Student: The target is a DUF2283 domain-containing protein from Nocardia, with this sequence: MNPDLIDYVTWDDQHNVAYLALRQNTAGPRYAARTLPVQDSTDNEVVAALDFGADGELIGIELLRADSQLSAALKAKARTASETE

The starting nanobody, numbered sequentially along the chain like the target, is: QLQLVESGGGLVQPGGSLRLSCEASGFISNIDRTYWYRQAPGKQRELVAFILRDGNTDYADSVKGRFTISRDNAKNTVYLQMNSLRPEDTAIYYCVTKVLRDGLIQYYWGKGTPVTVSS

Structure prediction before any mutation:
């Protein structure tokens, strides 16, 4: 059986920010070694960011317009993660 | 718990400068990065700048060349130096930290410090 490839989603709906943490092969939390902002071409605002580990693997995706960017399935997963606070 | 206190906002004329401070206290060892965001009345909140744990920085195009984010680790403080201020920089400025806590990415937000640029 193939477990979820998105490990967890945190969603701060008050501030419209979310984080999709991708499942890692390594134990423990990882800090981003490199972050690439993603701009919306229509207004040049940063709407997301891609986080990479030191080995170059994508470790997470930050969403800065979370209400419109999260699917219903991801919002359902995120509410579970938010309840741990 | 992690707490963020912003200071340094105020009223300034166009072309002026301000330096915002964000002092972090509490559980600070797992901070991944610190941001400055801003929000003007009736507009969406926008990213202004960030500084990563290793010191790398990036800026929104609208402030590049005018604003500088920096960090003093001895004081647990992140700064935003704002030069050549314009009326469109008027907003509430928020300090935000992204932390790894309890195996999760979490965000902590300051209360904001208002900046008004007006003649």
């Amino acid at each position: 059986m193939n477990p979820d490839l998105i490990d967890y989603v945190t969603w701060d709906d008050q501030h419209n920010v979310a984080y999709l943490a991708l499942r890692q092969n390594t134990a423990g939390p990882r800090y981003a070694a490199r972050t690439l902002p993603v701009q919306d071409s229509t207004d040049n605002e940063v709407v997301a960011a891609l986080d990479f580990g030191a080995d170059g693997e994508l470790i997470g995706i930050e969403l800065l317009r979370a209400d419109s960017q999260l699917s219903a399935a991801l919002k359902a997963k995120a509410r579970t993660a938010s309840e741990t606070e | 718990q992690l707490q963020l206190v912003e200071s340094g906002g105020g009223l300034v004329q166009p072309g002026g400068s301000l330096r915002l401070s964000c002092e972090a206290s509490g559980f600070i060892s797992n901070i991944d990065r610190t941001y400055w965001y801003r929000q003007a009345p009736g507009k969406q909140r926008e990213l202004v700048a960030f500084i990563l744990r290793d010191g790398n920085t990036d800026y929104a195009d609208s402030v590049k060349g005018r604003f500088t984010i920096s960090r003093d680790n001895a004081k647990n403080t992140v700064y935003l130096q704002m030069n050549s201020l314009r009326p469109e920089d008027t907003a509430i400025y928020y300090c935000v930290t992204k932390v790894l806590r309890d195996g999760l990415i979490q965000y902590y937000w300051g209360k904001g410090t208002p900046v008004t640029v007006s003649s």

Tutor: All the structures and effects on binding discussed here are computed, not measured.

Student: The first mutant is Arg33→Lys, in the binder's CDR1. The arginine lies against target Thr35, hydrogen-bonds to it and forms a salt bridge with target Asp51. How does lysine fare?

Tutor: It ranks better and becomes the running best. Lys33 keeps the hydrogen bond and bridges to both Asp51 and Glu62 of the target, so its compact charged tip probably fits well between the two acids. Elsewhere, binder Lys98 gains a hydrogen bond to target Tyr19 and binder Arg101 pairs with target Glu85, while binder Leu100 leaves target Tyr31.

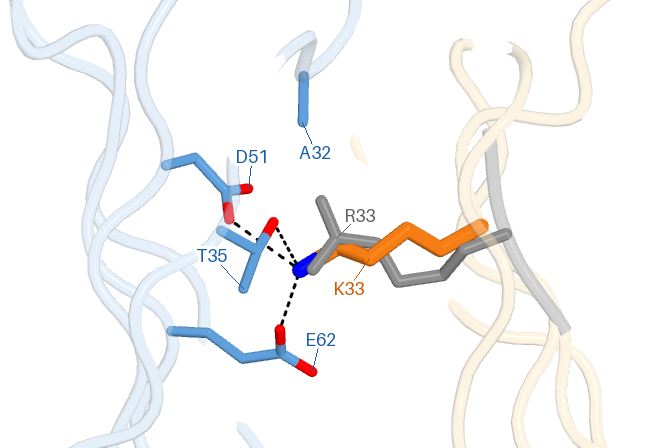
Arg33→Lys, with the old side chain in gray, the new one in orange, and target Ala32, Thr35, Asp51 and Glu62 in blue. Only one of the repeated predictions is pictured each time, with dashes for its possible hydrogen bonds; the text counts only contacts that most of the models share.

Student: In CDR3, binder Leu104 rests against target Tyr8 and Arg79. What does Leu104→Ile do?

Tutor: It is predicted to be harmless but brings no gain, so leucine stays. Ile104 touches only Tyr8 of that pair. Binder Ile105 loses a backbone hydrogen bond to target Thr10, and the salt bridge to target Glu85 goes too. Moving the side chain's branch point seems to matter little overall.

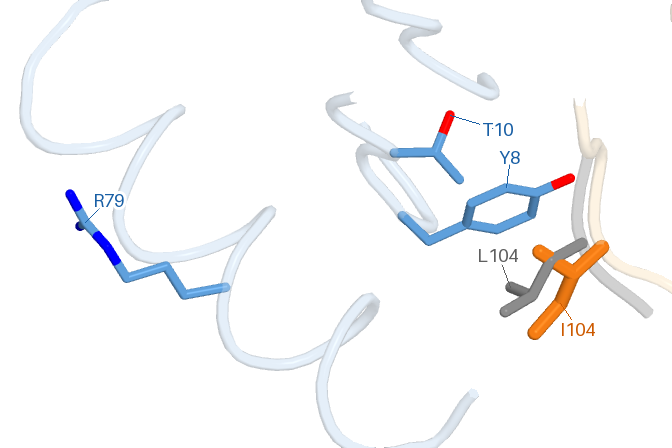
Leu104→Ile beside target Tyr8, Thr10 and Arg79.

Student: And Leu104→Met, putting a flexible chain by the same two target residues?

Tutor: That ranks about the same and is not kept. Met104 contacts target Tyr8 and Ala81, binder Leu100 returns to target Tyr31, and the bridge to target Glu85 is lost. These three nonpolar side chains appear to serve about equally well against Tyr8.

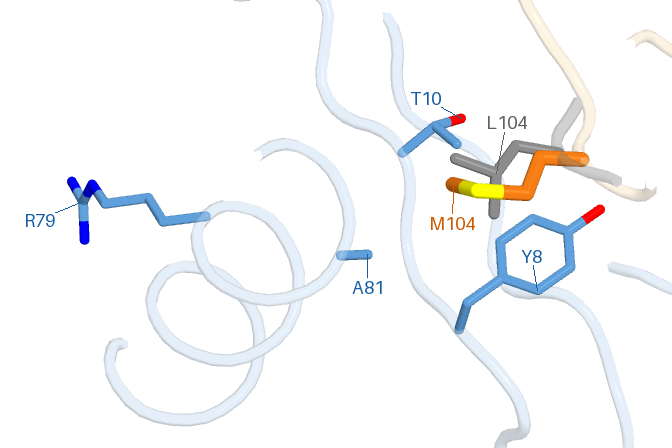
Leu104→Met with target Tyr8, Thr10, Arg79 and Ala81.

Student: Binder Asn30, in CDR1, hydrogen-bonds to Tyr31 in a target loop. What happens with Asn30→Ser?

Tutor: Predicted binding is essentially unchanged, and the running best stands. The shorter serine only grazes Tyr31, and the bridge to target Glu85 drops out again. The asparagine's hydrogen bond may be worth little, as is common when water can take its place.

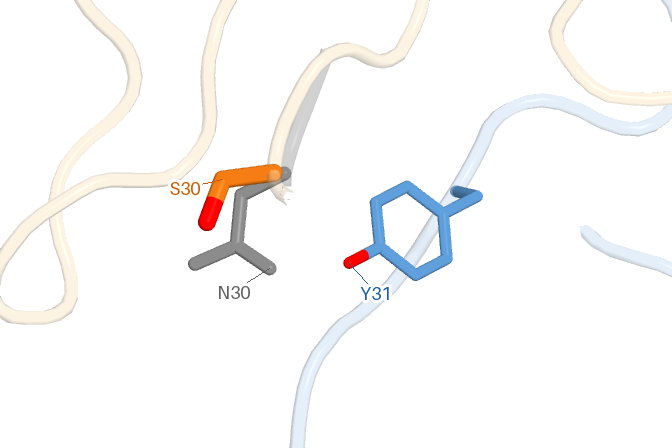
Asn30→Ser next to target Tyr31.

Student: What if that hydrogen-bonding asparagine gives way to a ring, with Asn30→Tyr?

Tutor: The mutant ranks level with the running best, so Asn30 remains. Despite its size, the new tyrosine hardly meets target Tyr31. Binder Leu100 picks up contact with that residue, and the bridge to target Glu85 is absent. Position 30 looks tolerant of both small and large side chains.

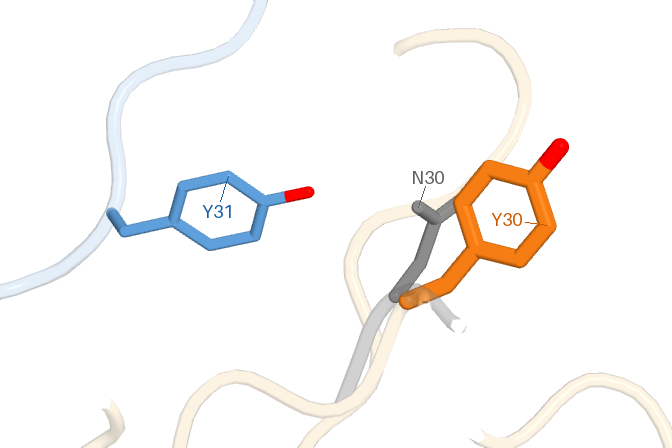
Asn30→Tyr next to target Tyr31.

Student: In CDR2, binder Asn56 just brushes target Ala33. How does Asn56→Asp rank?

Tutor: About the same, and it is not carried forward. Aspartate makes equally faint contact, probably too peripheral for its charge to matter. The bridge to target Glu85 once more disappears at no evident cost, which suggests that it contributes little.

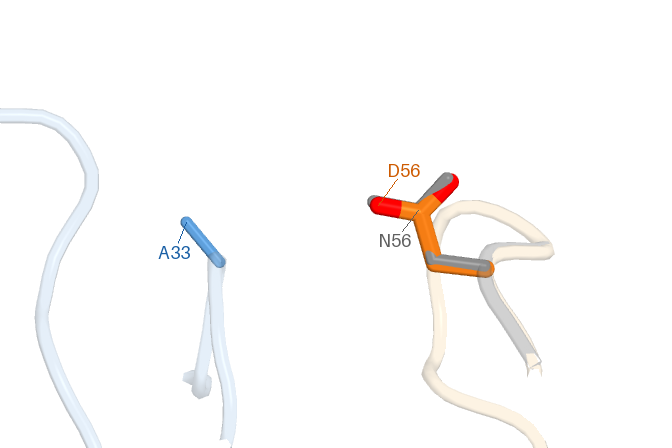
Asn56→Asp near target Ala33.

Student: Binder Asp32, in CDR1, sits against target Tyr31 and hydrogen-bonds to the backbone of target Ala32. It is also close to the like charge of target Asp51. What about Asp32→Leu?

Tutor: It is predicted to be very harmful, so aspartate stays. Leucine still touches Tyr31, but its side chain cannot bond to the backbone. Binder Asn30 also loses its bond to target Tyr31, binder Lys33 its bridge to target Asp51, and binder Phe50 its contact with target Pro37. The aspartate probably anchors CDR1, which outweighs any repulsion.

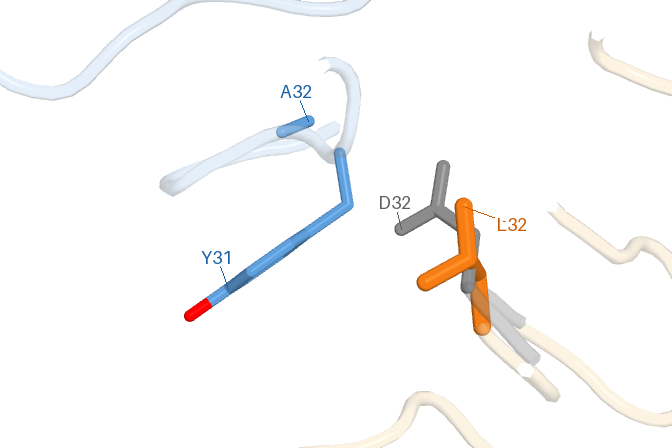
Asp32→Leu with target Tyr31 and Ala32.

Student: Back at binder Leu104, which contacts target Tyr8 and Arg79, what comes of Leu104→Tyr?

Tutor: This edit is predicted to boost binding, and it joins Lys33 in the running best. Tyr104 keeps both contacts and adds a hydrogen bond to Arg79, though the bridge to target Glu85 is lost. The gain could come from the hydroxyl or from laying a broad ring against Tyr8.

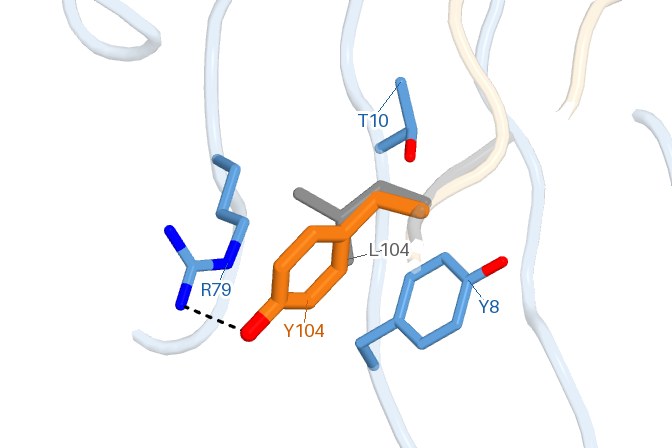
Leu104→Tyr beside target Tyr8, Thr10 and Arg79.

Student: Tyr104→Phe keeps the ring by target Tyr8 and removes the hydroxyl that can bond to target Arg79. How does it compare?

Tutor: It ranks about the same, and the running best keeps tyrosine. Phe104 retains Tyr8 but lets go of Arg79, and binder Ile105 no longer nestles against Tyr8. The ring therefore seems to matter more than the hydrogen bond.

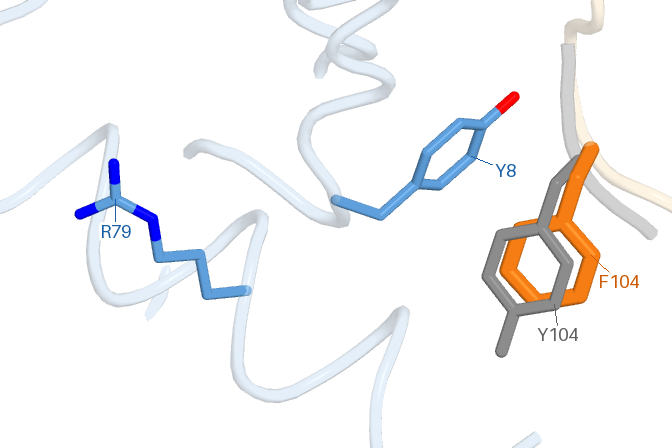
Tyr104→Phe with target Tyr8 and Arg79.

Student: What does Asp32→Ile do, where the binder's aspartate holds target Tyr31 and the backbone of target Ala32?

Tutor: It ranks far worse and is dropped. Isoleucine touches Tyr31 without making the backbone bond. Binder Asn30 loses its bond to Tyr31, and binder Lys33 loses its links to target Thr35 and Asp51, although binder Lys98 gains a bridge to target Glu62. With leucine faring similarly, the likely lesson is that this position needs a polar group to hold the target's backbone.

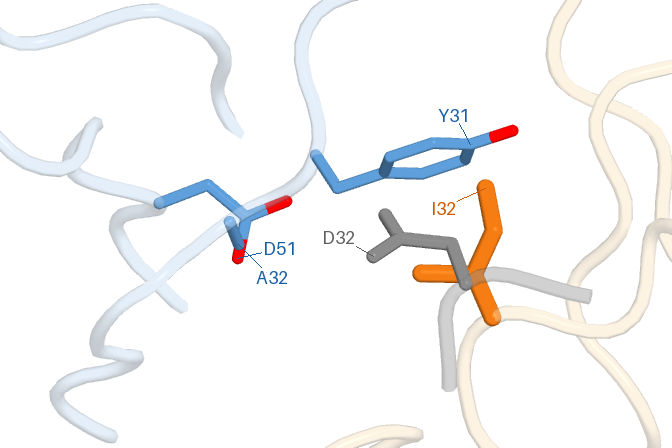
Asp32→Ile with target Tyr31, Ala32 and Asp51.

Student: Binder Leu52, in CDR2, lies along target Ala32, Ala33 and Arg34. What is the prediction for Leu52→Glu?

Tutor: It is predicted to diminish binding, so leucine is retained. Glu52 contacts target Arg34 and Thr35 and bonds to the Thr35 backbone, but leaves both alanines. Contacts appear with target Pro37 and Arg30, while binder Lys33 loses its bridge to target Glu62 and binder Ile105 its bond to target Thr10. Stripping water from a charge at this partly nonpolar spot may cost more than the new bond returns.

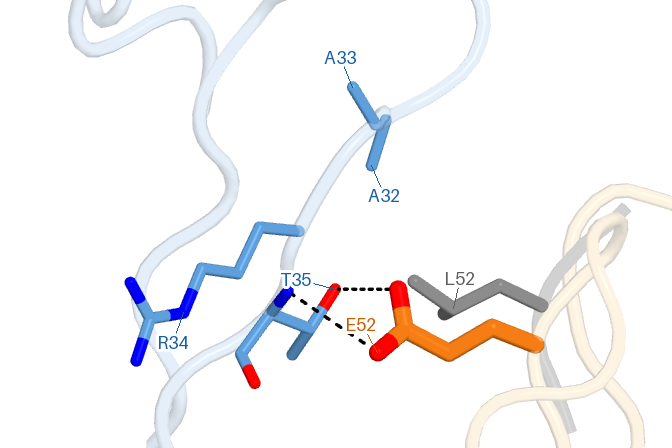
Leu52→Glu along target Ala32, Ala33, Arg34 and Thr35.

Student: And Leu52→Tyr, against that same stretch from target Ala32 to Arg34?

Tutor: That mutant ranks far worse and is set aside. Tyr52 keeps the leucine's partners and adds target Thr35, with a bond to its backbone. Other binder residues gain contacts with target Glu45, Thr10 and Thr84, while binder Tyr35 stops leaning on target Glu62. These contacts do not explain so large a drop, though the ring may be too bulky here.

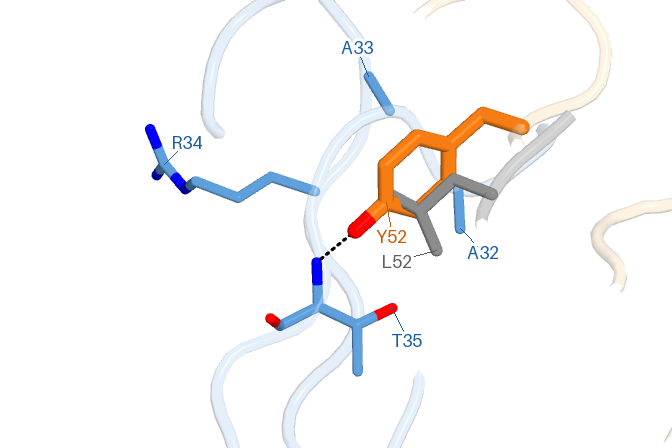
Leu52→Tyr along target Ala32, Ala33, Arg34 and Thr35.

Student: Its CDR2 neighbour, binder Arg53, leans on target Tyr31. How does Arg53→Val turn out?

Tutor: It is predicted to be harmful, and arginine stays. Valine still touches Tyr31, while in CDR3 Tyr104 slips off target Arg79 and Ile105 fits less closely against target Tyr8. A long, positively charged side chain may suit the Tyr31 ring better than a short branched one, but the contacts do not settle the reason.

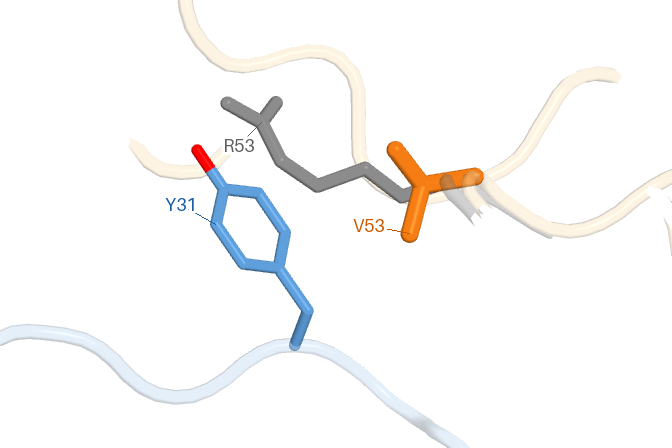
Arg53→Val beside target Tyr31.

Student: Binder Ile105, in CDR3, makes backbone hydrogen bonds to target Tyr8 and Thr10 and sits against target Tyr8 and Tyr19. What about Ile105→Val?

Tutor: The edit is predicted to be helpful and enters the running best alongside Lys33 and Tyr104. Val105 keeps the backbone bonds and the Tyr19 contact, but no longer presses on Tyr8. Binder Leu100 gains target Arg30, and binder Tyr104 loses target Arg79. Valine also favors an extended backbone, and its smaller size may let CDR3 settle more easily along the target strand, though the contacts show no obvious cause.

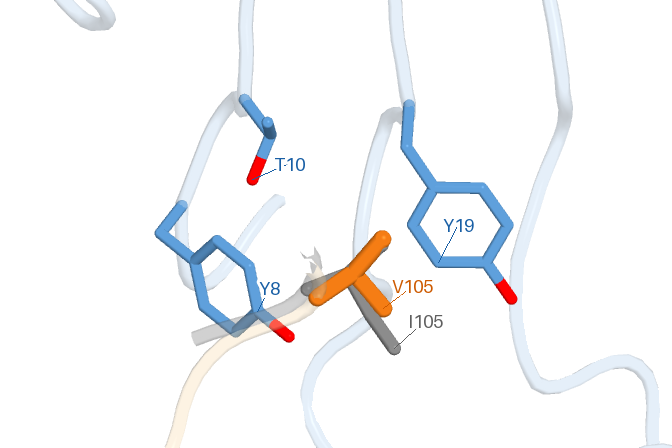
Ile105→Val with target Tyr8, Thr10 and Tyr19.

Student: Binder Tyr104 now rests only on target Tyr8. What does Tyr104→Met do in this setting?

Tutor: It ranks worse, so tyrosine is kept. Methionine still reaches Tyr8, but target Thr10 loses both its backbone bond from binder Val105 and its contact with binder Tyr107. This fits the other mutants at 104: an aromatic ring seems to seat this part of CDR3 better than a nonaromatic chain does.

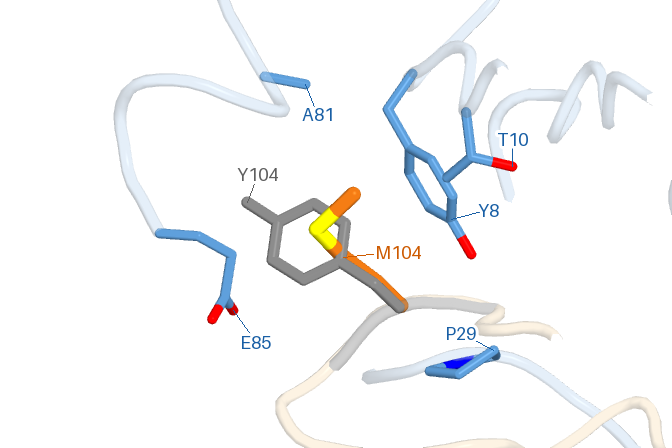
Tyr104→Met with target Tyr8, Thr10, Pro29, Ala81 and Glu85.

Student: In the running best, binder Leu52 contacts target Arg34. How does Leu52→Ile compare?

Tutor: It is predicted to be harmless, with no advantage, and leucine remains. Ile52 touches target Ala33 instead, and binder Asp58 gains contact with target Pro37. Taken with glutamate and tyrosine, this suggests that a medium-sized aliphatic side chain matters more than its exact partner.

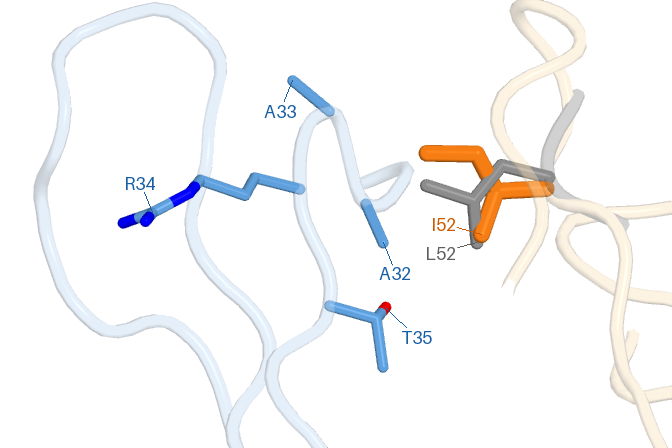
Leu52→Ile along target Ala32, Ala33, Arg34 and Thr35.

Student: What of Asn56→Val, where the binder's asparagine only skims target Ala33?

Tutor: The ranking hardly moves, and the running best is unchanged. Valine also makes only glancing contact, and binder Trp109 loses touch with target Val17. Neither a charged nor a nonpolar replacement makes a difference here, probably because the position is at the rim of the interface.

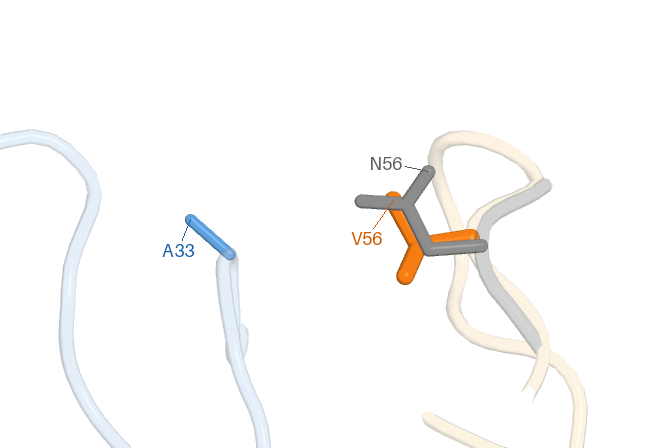
Asn56→Val near target Ala33.

Student: Which design is best overall?

Tutor: The one carrying Arg33→Lys, Leu104→Tyr and Ile105→Val. It ranks far better than the start, and its interface is predicted with confidence. Its sequence is: QLQLVESGGGLVQPGGSLRLSCEASGFISNIDKTYWYRQAPGKQRELVAFILRDGNTDYADSVKGRFTISRDNAKNTVYLQMNSLRPEDTAIYYCVTKVLRDGYVQYYWGKGTPVTVSS

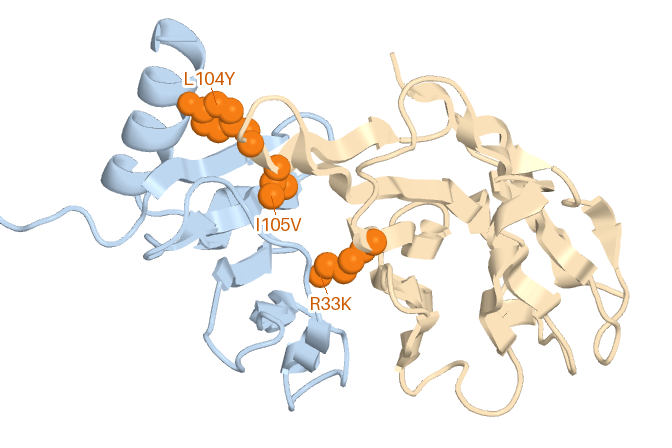
The whole final complex, with the target in pale blue, the binder in pale orange and the side chains that differ from the start as orange spheres.

Student: So what does this target want from a binder?

Tutor: The predictions favor lysine at binder position 33, facing target Asp51 and Glu62, and aspartate at 32, holding the backbone of target Ala32. In CDR2 they favor leucine or isoleucine at 52, and arginine over valine at 53, against target Tyr31. In CDR3 they favor an aromatic ring at 104, on target Tyr8, and valine at 105, whose backbone pairs with target Tyr8 and Thr10.

The modelled interface also includes binder Lys98 at target Tyr19 and Asp51, binder Tyr35 and Tyr107 at target Glu62, and the binder's framework Trp109 at target Asp12 and His15, though no mutant tests these. Binder positions 30 and 56 appear tolerant but offer no gain with the residues tried. The predictions argue against leucine or isoleucine at 32 and against an acid or a bulky ring at 52, even when the edit removes a like charge or adds a hydrogen bond.